Scientist: What makes this site a hard one? The target is the STY4528 family pathogenicity island replication protein from Enterobacteriaceae, and its surface here mixes greasy side chains, charges of both signs and exposed strand backbone. The stretch used, possibly one domain, is: MKSDDRLLFLGNPQQSVPKRLLLARNLSPRDKFAWQLLRLHARDDGSGVFPSYNDLQGWLSDQPEGEKASRSTVSNALMMLRITRWLSLCQRLRDEQSGRITGNLYALHDAPLTHADACRMDSEYLALLTACSRHRNRRIRNIAIGLLLTLQQPVDSGRTCTESPLKTAPGLNRGLSKNARVFN

Colleague: A binder has to cover the grease without burying a charge there, and meet each charge with its opposite. This one is a helical minibinder of 89 residues, starting as: DKKEFEKEVKELEKEEKEVAKEFKKLAKKHPPPKSVRAAIRKFLRRFRRLMRRAKVNPKNRKRNIRQMRKALKLMEKLLDFGRSRAKRQ

Computed backbone of the complex, before any changes:
């Protein structure tokens, strides 16, 4: 049997729907409703069972008493939550025999994380963002490109995914110095 | 074999004690949100359960060690996140 994904809520448990989510201009109403469906399944202790794709397909359908939404409709909504940093993939587990992912651990947030925190929580975040900049879905692609562009502009207070705030030891990160120069 | 397992268990116990110490320090000085604290406690309990299983049953030792390391890694992420949230309020 396939393992179920797990879901942590890492925000304020006494707040149900953040105002910032409802007013976000970089999310569709379906994306915002997907967040609320995930929040519904989080427990008071910050853990819960991630809803199945089949359940999400039913709940995210725009056809009352009609056909379920496609798997890609669900995937696109969840991808939007990930690239906009409302949702983080914290861990992947693989079955050693089959090589298949048997479960993932996600964290749901009550505000978009900073880039540094998103990278801290999800080591694949920058790769995901880069892949989404070529995504077939125009909405995902455009938002990902915009997010990548803000990452390339200097951010006074932000730290990049390439460096952990806890790694200030004398170890040298020499492998990154050559990519600092661009002639443009 | 058995010597390598005992060495890894010693390292994992040391790492778990450090994580627990840092969690206690953070929770006392600048407590992270209730949900973050609950998650760290959950994974501490999971780690300790896996350790007990690994010590009693030599079968699945590699799997239990791997799962213990995954729990530690996640707890370290949650601690780091909690420190980041504490700095911003």
């Amino acid at each position: 049997m396939k393992s179920d994904d797990r879901l942590l809520f890492l925000g304020n448990p006494q707040q149900s729907v953040p105002k910032r989510l409802l007013l976000a201009r970089n999310l569709s109403p379906r994306d915002k409703f997907a967040w609320q469906l995930l929040r519904l399944h989080a427990r008071d202790d910050g853990s819960g069972v991630f809803p199945s794709y089949n359940d999400l397909q039913g709940w995210l359908s725009d056809q009352p008493e009609g056909e379920k939404a496609s798997r890609s409709t669900v995937s696109n909504a969840l991808m939007m939550l990930r690239i906009t940093r409302w949702l983080s993939l914290c861990q992947r587990l693989r079955d050693e025999q089959s090589g298949r992912i048997t479960g993932n651990l996600y964290a749901l947030h009550d505000a978009p994380l900073t880039h540094a925190d998103a990278c801290r929580m999800d080591s694949e975040y920058l790769a995901l963002l880069t892949a989404c900049s070529r995504h077939r879905n125009r909405r995902i692609r455009n938002i990902a490109i915009g997010l990548l562009l803000t990452l390339q502009q200097p951010v006074d207070s932000g730290r990049t995914c390439t460096e952990s705030p806890l790694k200030t030891a004398p170890g040298l990160n020499r492998g990154l110095s050559k990519n600092a120069r661009v002639f443009n | 074999d058995k010597k390598e397992f005992e060495k890894e268990v010693k390292e994992l116990e040391k790492e778990e004690k450090e994580v627990a110490k840092e969690f206690k320090k953070l929770a006392k000085k600048h407590p992270p949100p209730k949900s973050v604290r609950a998650a760290i406690r959950k994974f501490l309990r999971r780690f300790r359960r896996l350790m007990r299983r690994a010590k009693v049953n030599p079968k699945n030792r590699k799997r239990n060690i791997r799962q213990m390391r995954k729990a530690l890694k996640l707890m370290e992420k949650l601690l780091d996140f909690g420190r980041s949230r504490a700095k911003r309020q």

Scientist: Which target residues matter?

Colleague: The grease is mainly L8, F9, L10, L105, L113 and M121. The acids are D45, E96 and D117, with R94 and R120 as basic neighbors. The binder's helices 2 and 3 face them. Every structure here, and every gain, loss or tie, is a computed estimate, not a measurement. The baseline is the best design so far.

Scientist: Take A39M/F43N/K70S/L74Y. On helix 2, A39 packs against the target's L8, and F43 lightly touches L8 and L105. On helix 3, K70 bonds to Q91 through its own backbone and to the backbone of R92 through its side chain, while L74 covers L105. Quick question: does this make the binder bind the target better?

Colleague: No, it is predicted to bind far worse, so the baseline stays. The model finds no dependable docked arrangement, so there are no new contacts to read. Tyrosine is bulkier than leucine and may fit poorly against L105, but four mutations share the blame.

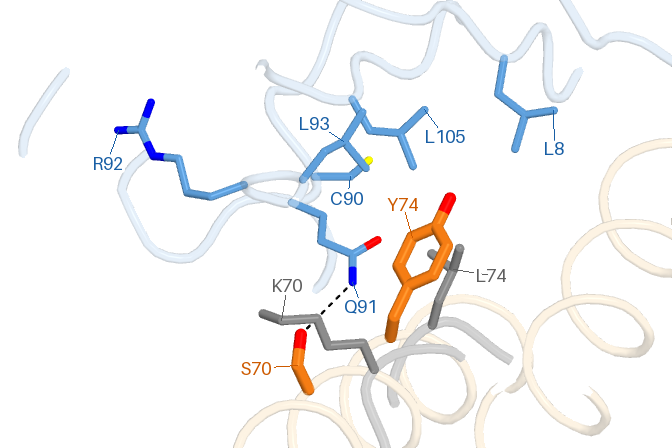
Close-up of L74Y and K70S, with old side chains gray, new ones orange and target residues, including Q91, R92 and L105, blue. The close-ups each come from a single predicted structure, whose polar contacts are dashed; a bond that most other predictions lack is treated as absent in the text.

Scientist: Next, R66I/L78V/D80L/F81D, all on helix 3. R66 packs on and salt-bridges the target's E96, L78 packs on L10, D80 grazes R120, and F81 covers L10, L113, D117 and M121. Would that make the binder better?

Colleague: Probably not; it looks far worse, and the baseline holds. The predicted complex is too uncertain to give contacts. One plausible factor is F81D, which puts an acid among greasy residues and near the target's own acid, D117. The set doesn't isolate it.

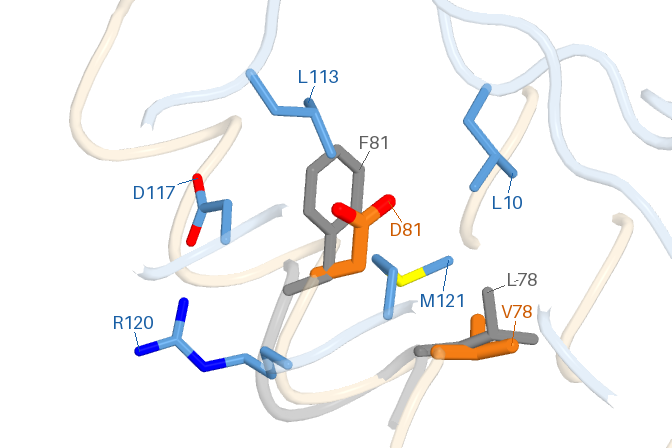
Close-up of F81D and L78V near L10, L113, D117 and M121, with the variant laid onto the earlier design's pose.

Scientist: What about R66K/L74Y/F81L? The old residues are the E96 partner, the leucine on L105, and the phenylalanine over L10, L113, D117 and M121. Will the target be bound less tightly?

Colleague: Yes, much less tightly, by prediction, so nothing carries forward. Again the docking is unresolved. R66K keeps its positive charge, so a lost charge can't explain this, and the contacts don't say which mutation does the harm.

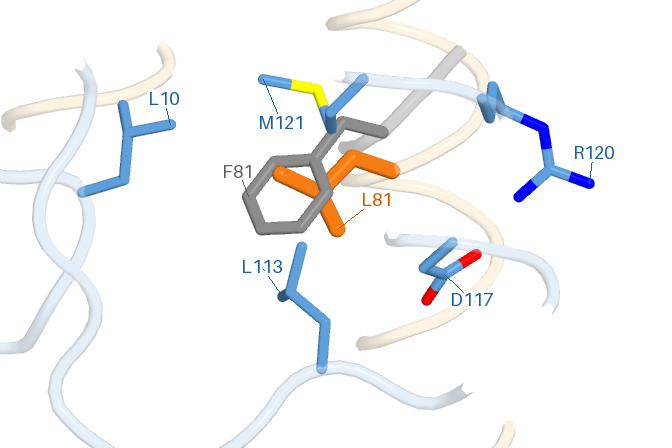
Close-up of F81L beside the target's L10, L113, D117 and M121.

Scientist: Now V36E/F43M/L78Q. V36, on helix 2, and L78 both pack on the target's L10; F43 only brushes L8 and L105. With respect to the target, does this variant bind more tightly than the baseline?

Colleague: No; predicted binding is far weaker, and the baseline is unchanged. No trustworthy interface emerges. A likely reason is that V36E and L78Q bring a charge and a polar group to greasy L10, though F43M changes too.

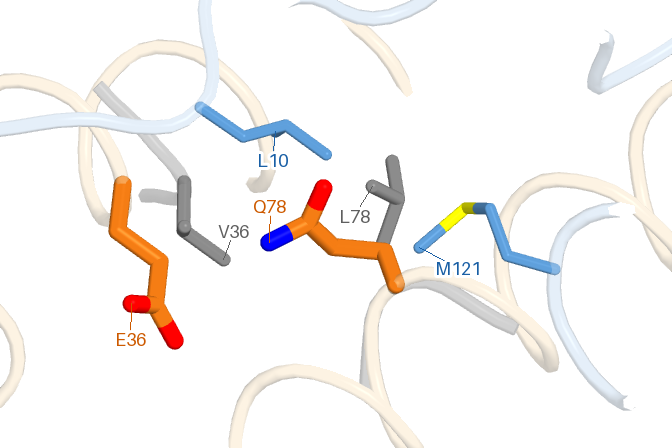
Close-up of L78Q and V36E around the target's L10 and M121.

Scientist: Then K34L/K42N/L74Q. On helix 2, K34 lightly touches the target's P13, and K42 sits near R6, a like charge. L74 packs on L105. Is binding worse or better?

Colleague: Worse, by a large predicted margin; the baseline remains. The model can't place the binder with confidence. L74Q may hurt by setting a polar side chain against greasy L105, but the other two mutations could contribute.

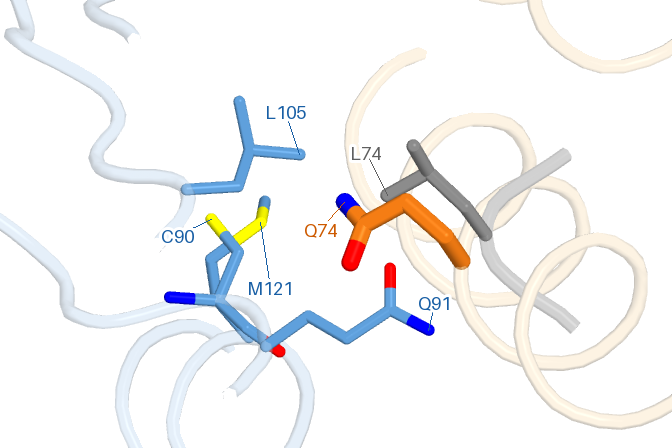
Close-up of L74Q, with the target's C90, Q91, L105 and M121.

Scientist: Consider K42I/F81M/R83S/R85I. K42 is the lysine near the target's R6, and F81 is the ring over L10, L113, D117 and M121. Further along helix 3, R83 has no steady contact and R85 grazes L10 and D110. How's binding affected?

Colleague: Negatively, and strongly so in the prediction. The baseline stays. With no reliable pose, the contacts can't explain the fall or separate the four mutations.

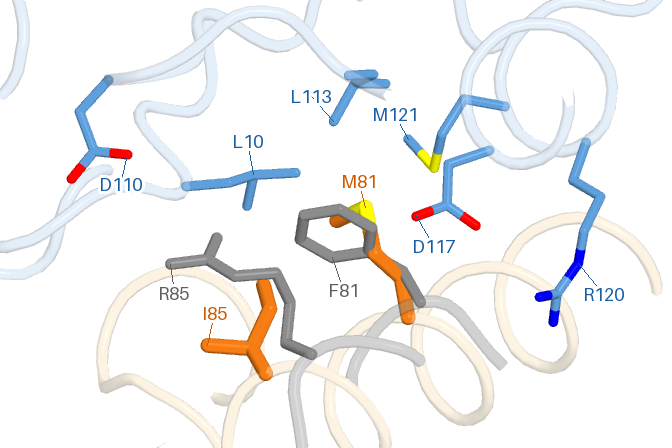
Close-up of F81M and R85I near the target's L10, D110, L113, D117 and M121.

Scientist: Here is a single mutation, R85F, replacing that arginine with its light touch on the target's L10 and D110. Quick question: does it make the binder bind better?

Colleague: No, predicted binding stays about the same, so R85 is kept. F85 finds no steady contact. Elsewhere, A39 stops packing on L8 and F81 on L10, yet the estimate hardly moves. The contacts don't explain why.

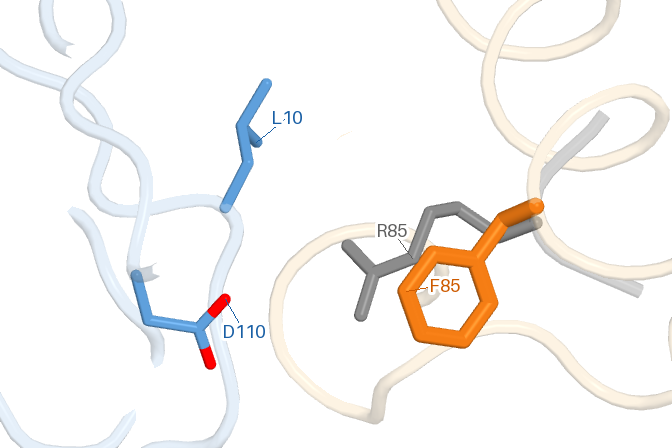
Close-up of R85F with the target's L10 and D110.

Scientist: Try P33K/K42R/K70L. P33, in the loop before helix 2, lightly touches the target's L10 and G11. K42 is near R6, and K70 bonds to Q91 and to the backbone of R92. Would this make the binder better?

Colleague: Probably not; it looks far worse, and the baseline is untouched. The predicted docking falls into doubt. K42R preserves the positive charge, so a charge lost there isn't the reason, but nothing isolates P33K from K70L.

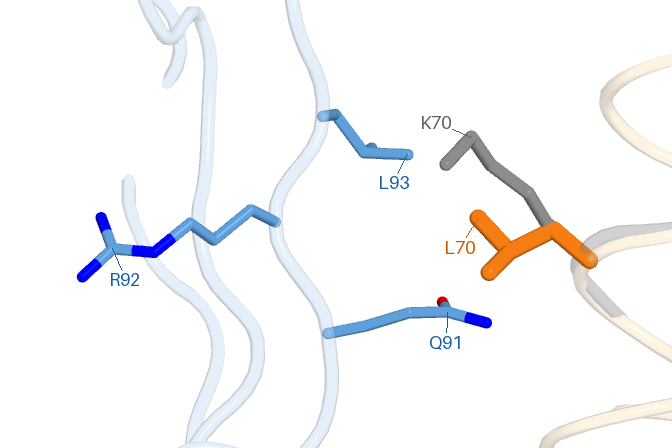
Close-up of K70L by the target's Q91, R92 and L93, with the variant laid onto the earlier design's pose.

Scientist: How about V36Y/A38Y/K77V? V36 packs on the target's L10 and A38 on D45. K77, on helix 3, hydrogen-bonds to the backbone of C90 and M121 through its side chain. Will the target be bound less tightly?

Colleague: Yes, less tightly, by prediction, so the baseline stays. This time there is a pose, but it shifts. Y36 packs on L10 and bonds to its backbone, Y38 packs on L8 and S47, and V77 packs on R120 and M121. F43, L50 and R63 gain packing on Q91, E96 and R94, while S35 loses its bond to G11, L74 leaves L105 and F81 leaves L10. One likely cost is that valine's side chain can't make K77's hydrogen bonds.

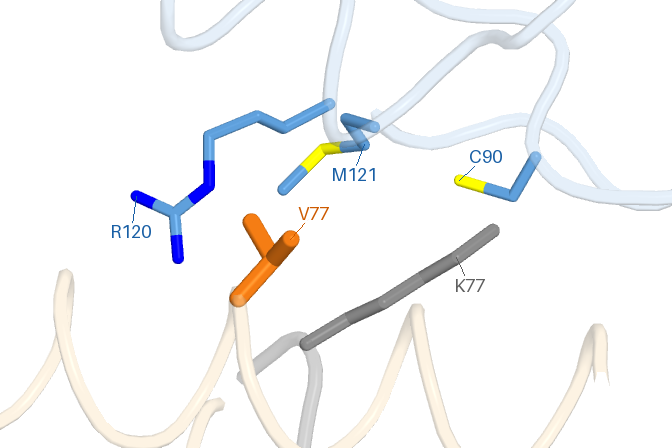
Close-up of K77V with the target's C90, R120 and M121.

Scientist: Another single mutation: D80A. D80, on helix 3, only grazes the target's R120. With respect to the target, does the variant bind more tightly than the baseline?

Colleague: Yes, it is predicted to bind more tightly, so D80A joins the baseline. A80 still only grazes R120. Losing an acid beside an arginine would not normally help, and the contacts don't explain the gain.

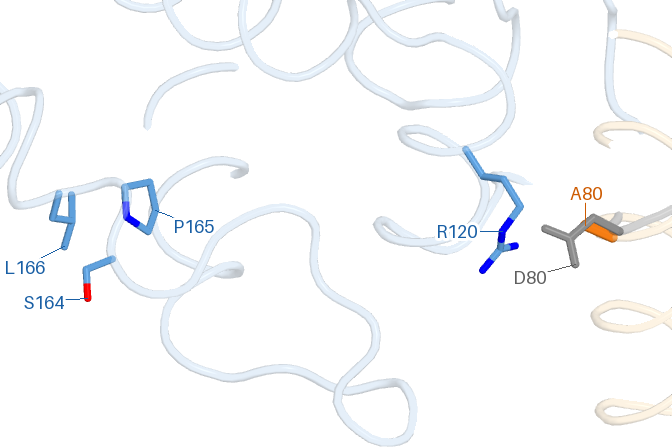
Close-up of D80A with the target's R120, S164, P165 and L166.

Scientist: On that baseline, E22Q/S35N/R83F. E22, on helix 1, and R83 have no steady contact. S35, at the start of helix 2, uses its side chain to bond to the backbone of the target's F9 and G11. Is binding worse or better?

Colleague: Neither; it is predicted to be about unchanged, and the baseline stays. N35 keeps both bonds and also packs on L10, P13, D45 and G46, while R66 regains its salt bridge with E96. Q22 and F83 still touch nothing steadily. Asparagine is also polar, which may be why it can stand in for serine.

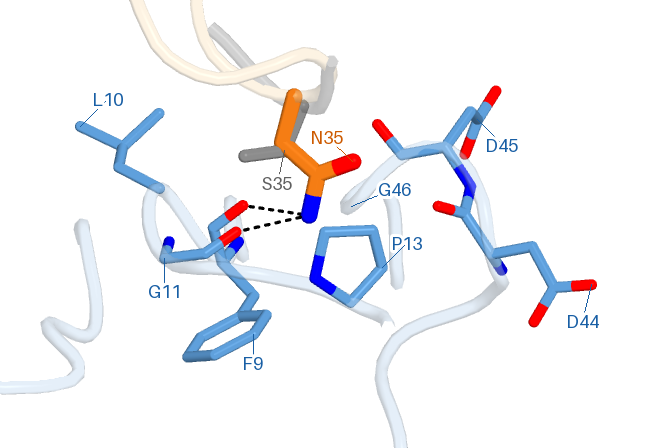
Close-up of S35N among the target's F9, L10, G11, P13, D45 and G46.

Scientist: Now R63F alone. R63, early on helix 3, packs on the target's E96 and forms a salt bridge with it. How's binding affected?

Colleague: Negatively, with a large predicted loss, so R63 stays. F63 still packs on E96, but the salt bridge is gone. A bulky, greasy ring is probably a poor neighbor for an acid.

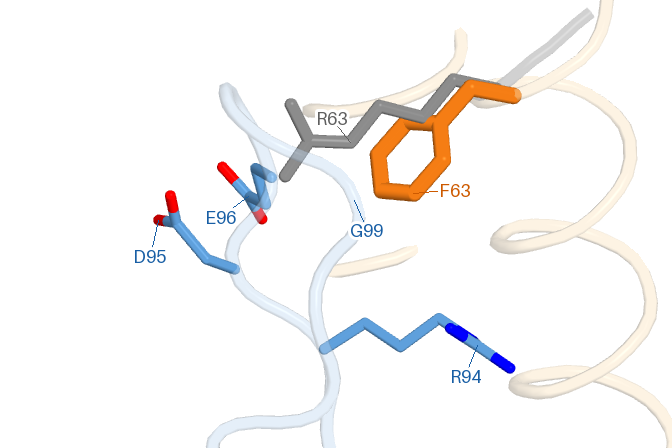
Close-up of R63F near the target's R94 and E96, with the old binder laid onto the new pose.

Scientist: Then S35T/K42I/F81K/R88E. S35 bonds to the backbone of the target's F9 and G11, and K42 now just touches S47. F81 packs on L10, L113 and M121. R88, near the end of helix 3, packs on T114 and salt-bridges D117. Quick question: does this make the binder bind better?

Colleague: No, it is predicted to bind far worse, and none of it is kept. No believable interface is left to inspect. R88E would turn an attraction to D117 into a repulsion, a likely contributor among four.

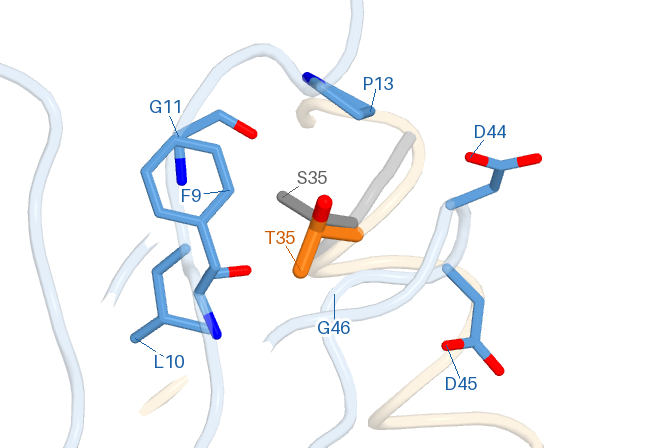
Close-up of S35T near the target's F9, L10, G11 and P13, with the variant laid onto the earlier design's pose.

Scientist: What of R63A/F81L/R85Q? R63 packs on and salt-bridges the target's E96, F81 packs on L10, L113 and M121, and R85 now salt-bridges D110. Would it make the binder better?

Colleague: Probably not; it looks about unchanged, so the baseline stands. A63 and Q85 have no steady contact. L81 packs on D117 and M121, and S35 gains a bond to L10's backbone. Leucine is still greasy, which may be why it is tolerated here. Losing R63's charge also isn't ruinous in this set, which leaves the ring as the likelier problem in R63F.

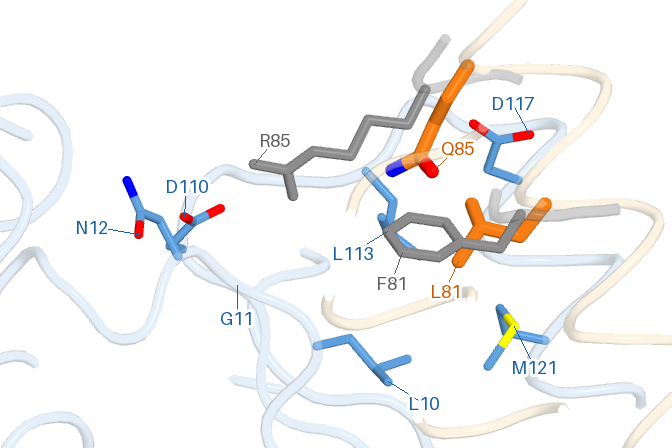
Close-up of F81L and R85Q around the target's L10, D110, L113, D117 and M121.

Scientist: Next, V19S/K42R/F43Y/K73E. V19, on helix 1, and K73, on helix 3, have no steady contact. K42 touches the target's S47, and F43 brushes L8 and L105. Will the target be bound less tightly?

Colleague: No, more tightly, by prediction, and all four mutations enter the baseline. R42 now salt-bridges D45, a sensible match of opposite charges. Y43 lightly touches R6, L8 and L105, E73 grazes Q91, and S19 touches nothing steadily. The credit belongs to the group.

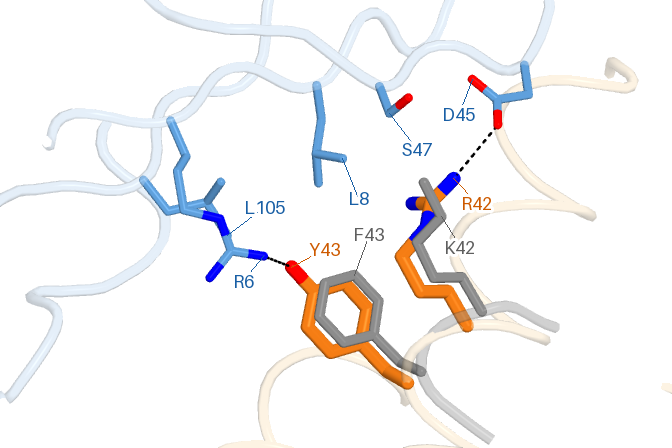
Close-up of K42R and F43Y with the target's R6, L8, D45, S47 and L105.

Scientist: On the updated baseline, S35N/K70R/E76R. S35 bonds to the backbone of the target's F9 and G11. K70 packs on Q91 and bonds to it through its own backbone. E76, on helix 3, has no steady contact. With respect to the target, does this variant bind more tightly than the baseline?

Colleague: No, predicted binding is essentially unchanged, and the baseline stays. N35 keeps its bonds and packs on L10 and P13. R70 keeps its backbone bond, reaches E96 with a salt bridge, and packs on R94 despite the like charge. R66 also engages E96, and A80 packs on R120. Against that, P33 leaves G11, L74 leaves Q91 and R85 loses D110. Gains and losses may simply offset.

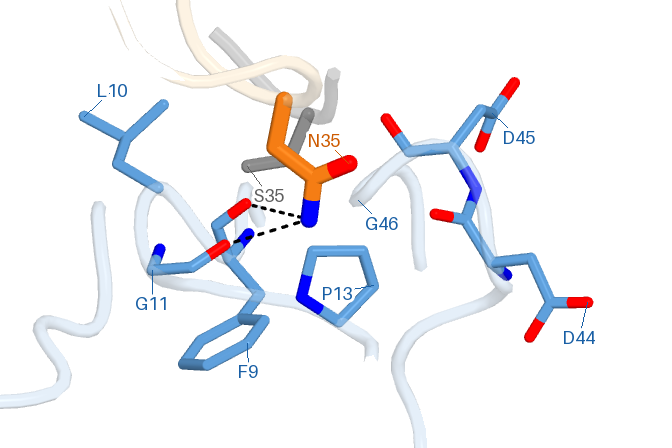
Close-up of S35N near the target's F9, L10, G11, P13 and D45.

Scientist: And V36L/K70R/L74V? V36 packs on the target's L10, K70 packs on Q91 and bonds to it through its backbone, and L74 packs on Q91 and L105. Is binding worse or better?

Colleague: Better, by prediction, and all three mutations are carried forward. L36 stays on L10 and V74 on Q91 and L105. R70 keeps its backbone bond, packs on Q91 and R94, and salt-bridges E96. R42 adds a bond to D45's backbone, E73 bonds to Q91, and L78 packs on L8. Arginine's match with E96 may help, but K70R also appears in the S35N set that shows no gain, so it earns no sole credit.

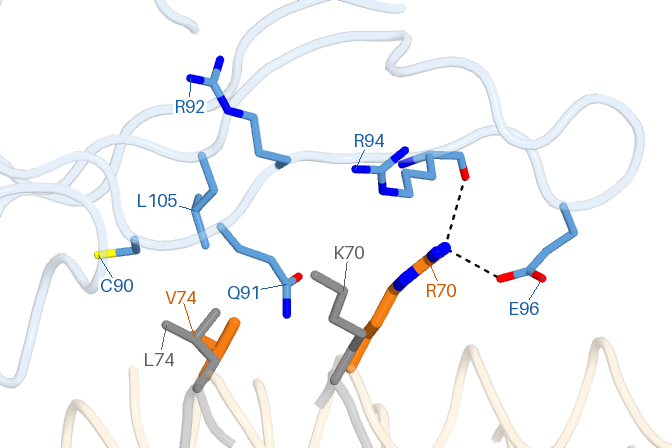
Close-up of K70R and L74V with the target's Q91, R92, R94, E96 and L105.

Scientist: So which design is best overall?

Colleague: This last one, predicted to be far better than the start, though whether it really binds is unknown: DKKEFEKEVKELEKEEKESAKEFKKLAKKHPPPKSLRAAIRRYLRRFRRLMRRAKVNPKNRKRNIRQMRRALEVMEKLLAFGRSRAKRQ

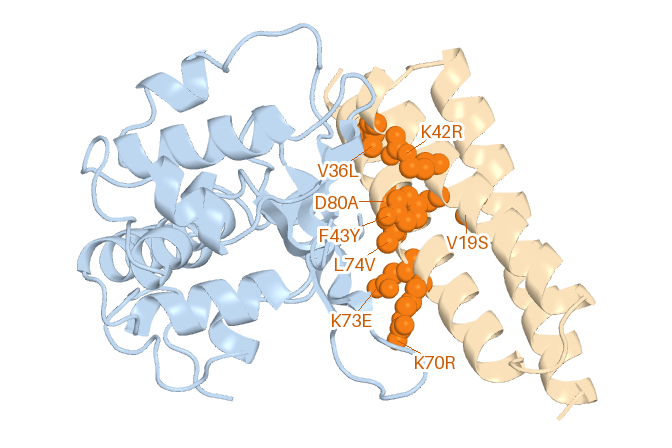
The whole final complex, with the target pale blue, the binder pale orange, and side chains that differ from the start shown as orange spheres.

Scientist: What does this target want from a binder?

Colleague: The predictions favor a greasy strip along binder positions 36, 74, 78 and 81, facing the target's L8, L10, L105, L113 and M121. Leucine suits 36, valine or leucine suits 74, and leucine stays at 78. Phenylalanine stays at 81; leucine there holds level in one set and falls in another. Charged or polar replacements along this strip appear only in losing sets, as does tyrosine at 36 or 74.

Scientist: And around the strip?

Colleague: Positive side chains suit the acids: R42 for D45, R66 and R70 for E96, R88 for D117. At 63, avoid phenylalanine; alanine holds level in company. Keep small polar residues at 35, where serine and asparagine come out even, and at 84, where serine bonds to D117. Lysine at 77 reaches the backbone of C90 and M121. Alanine at 80 is the one gain isolated to a single mutation, and its contacts don't say why. Most other lessons come from grouped mutations, so treat them as leanings.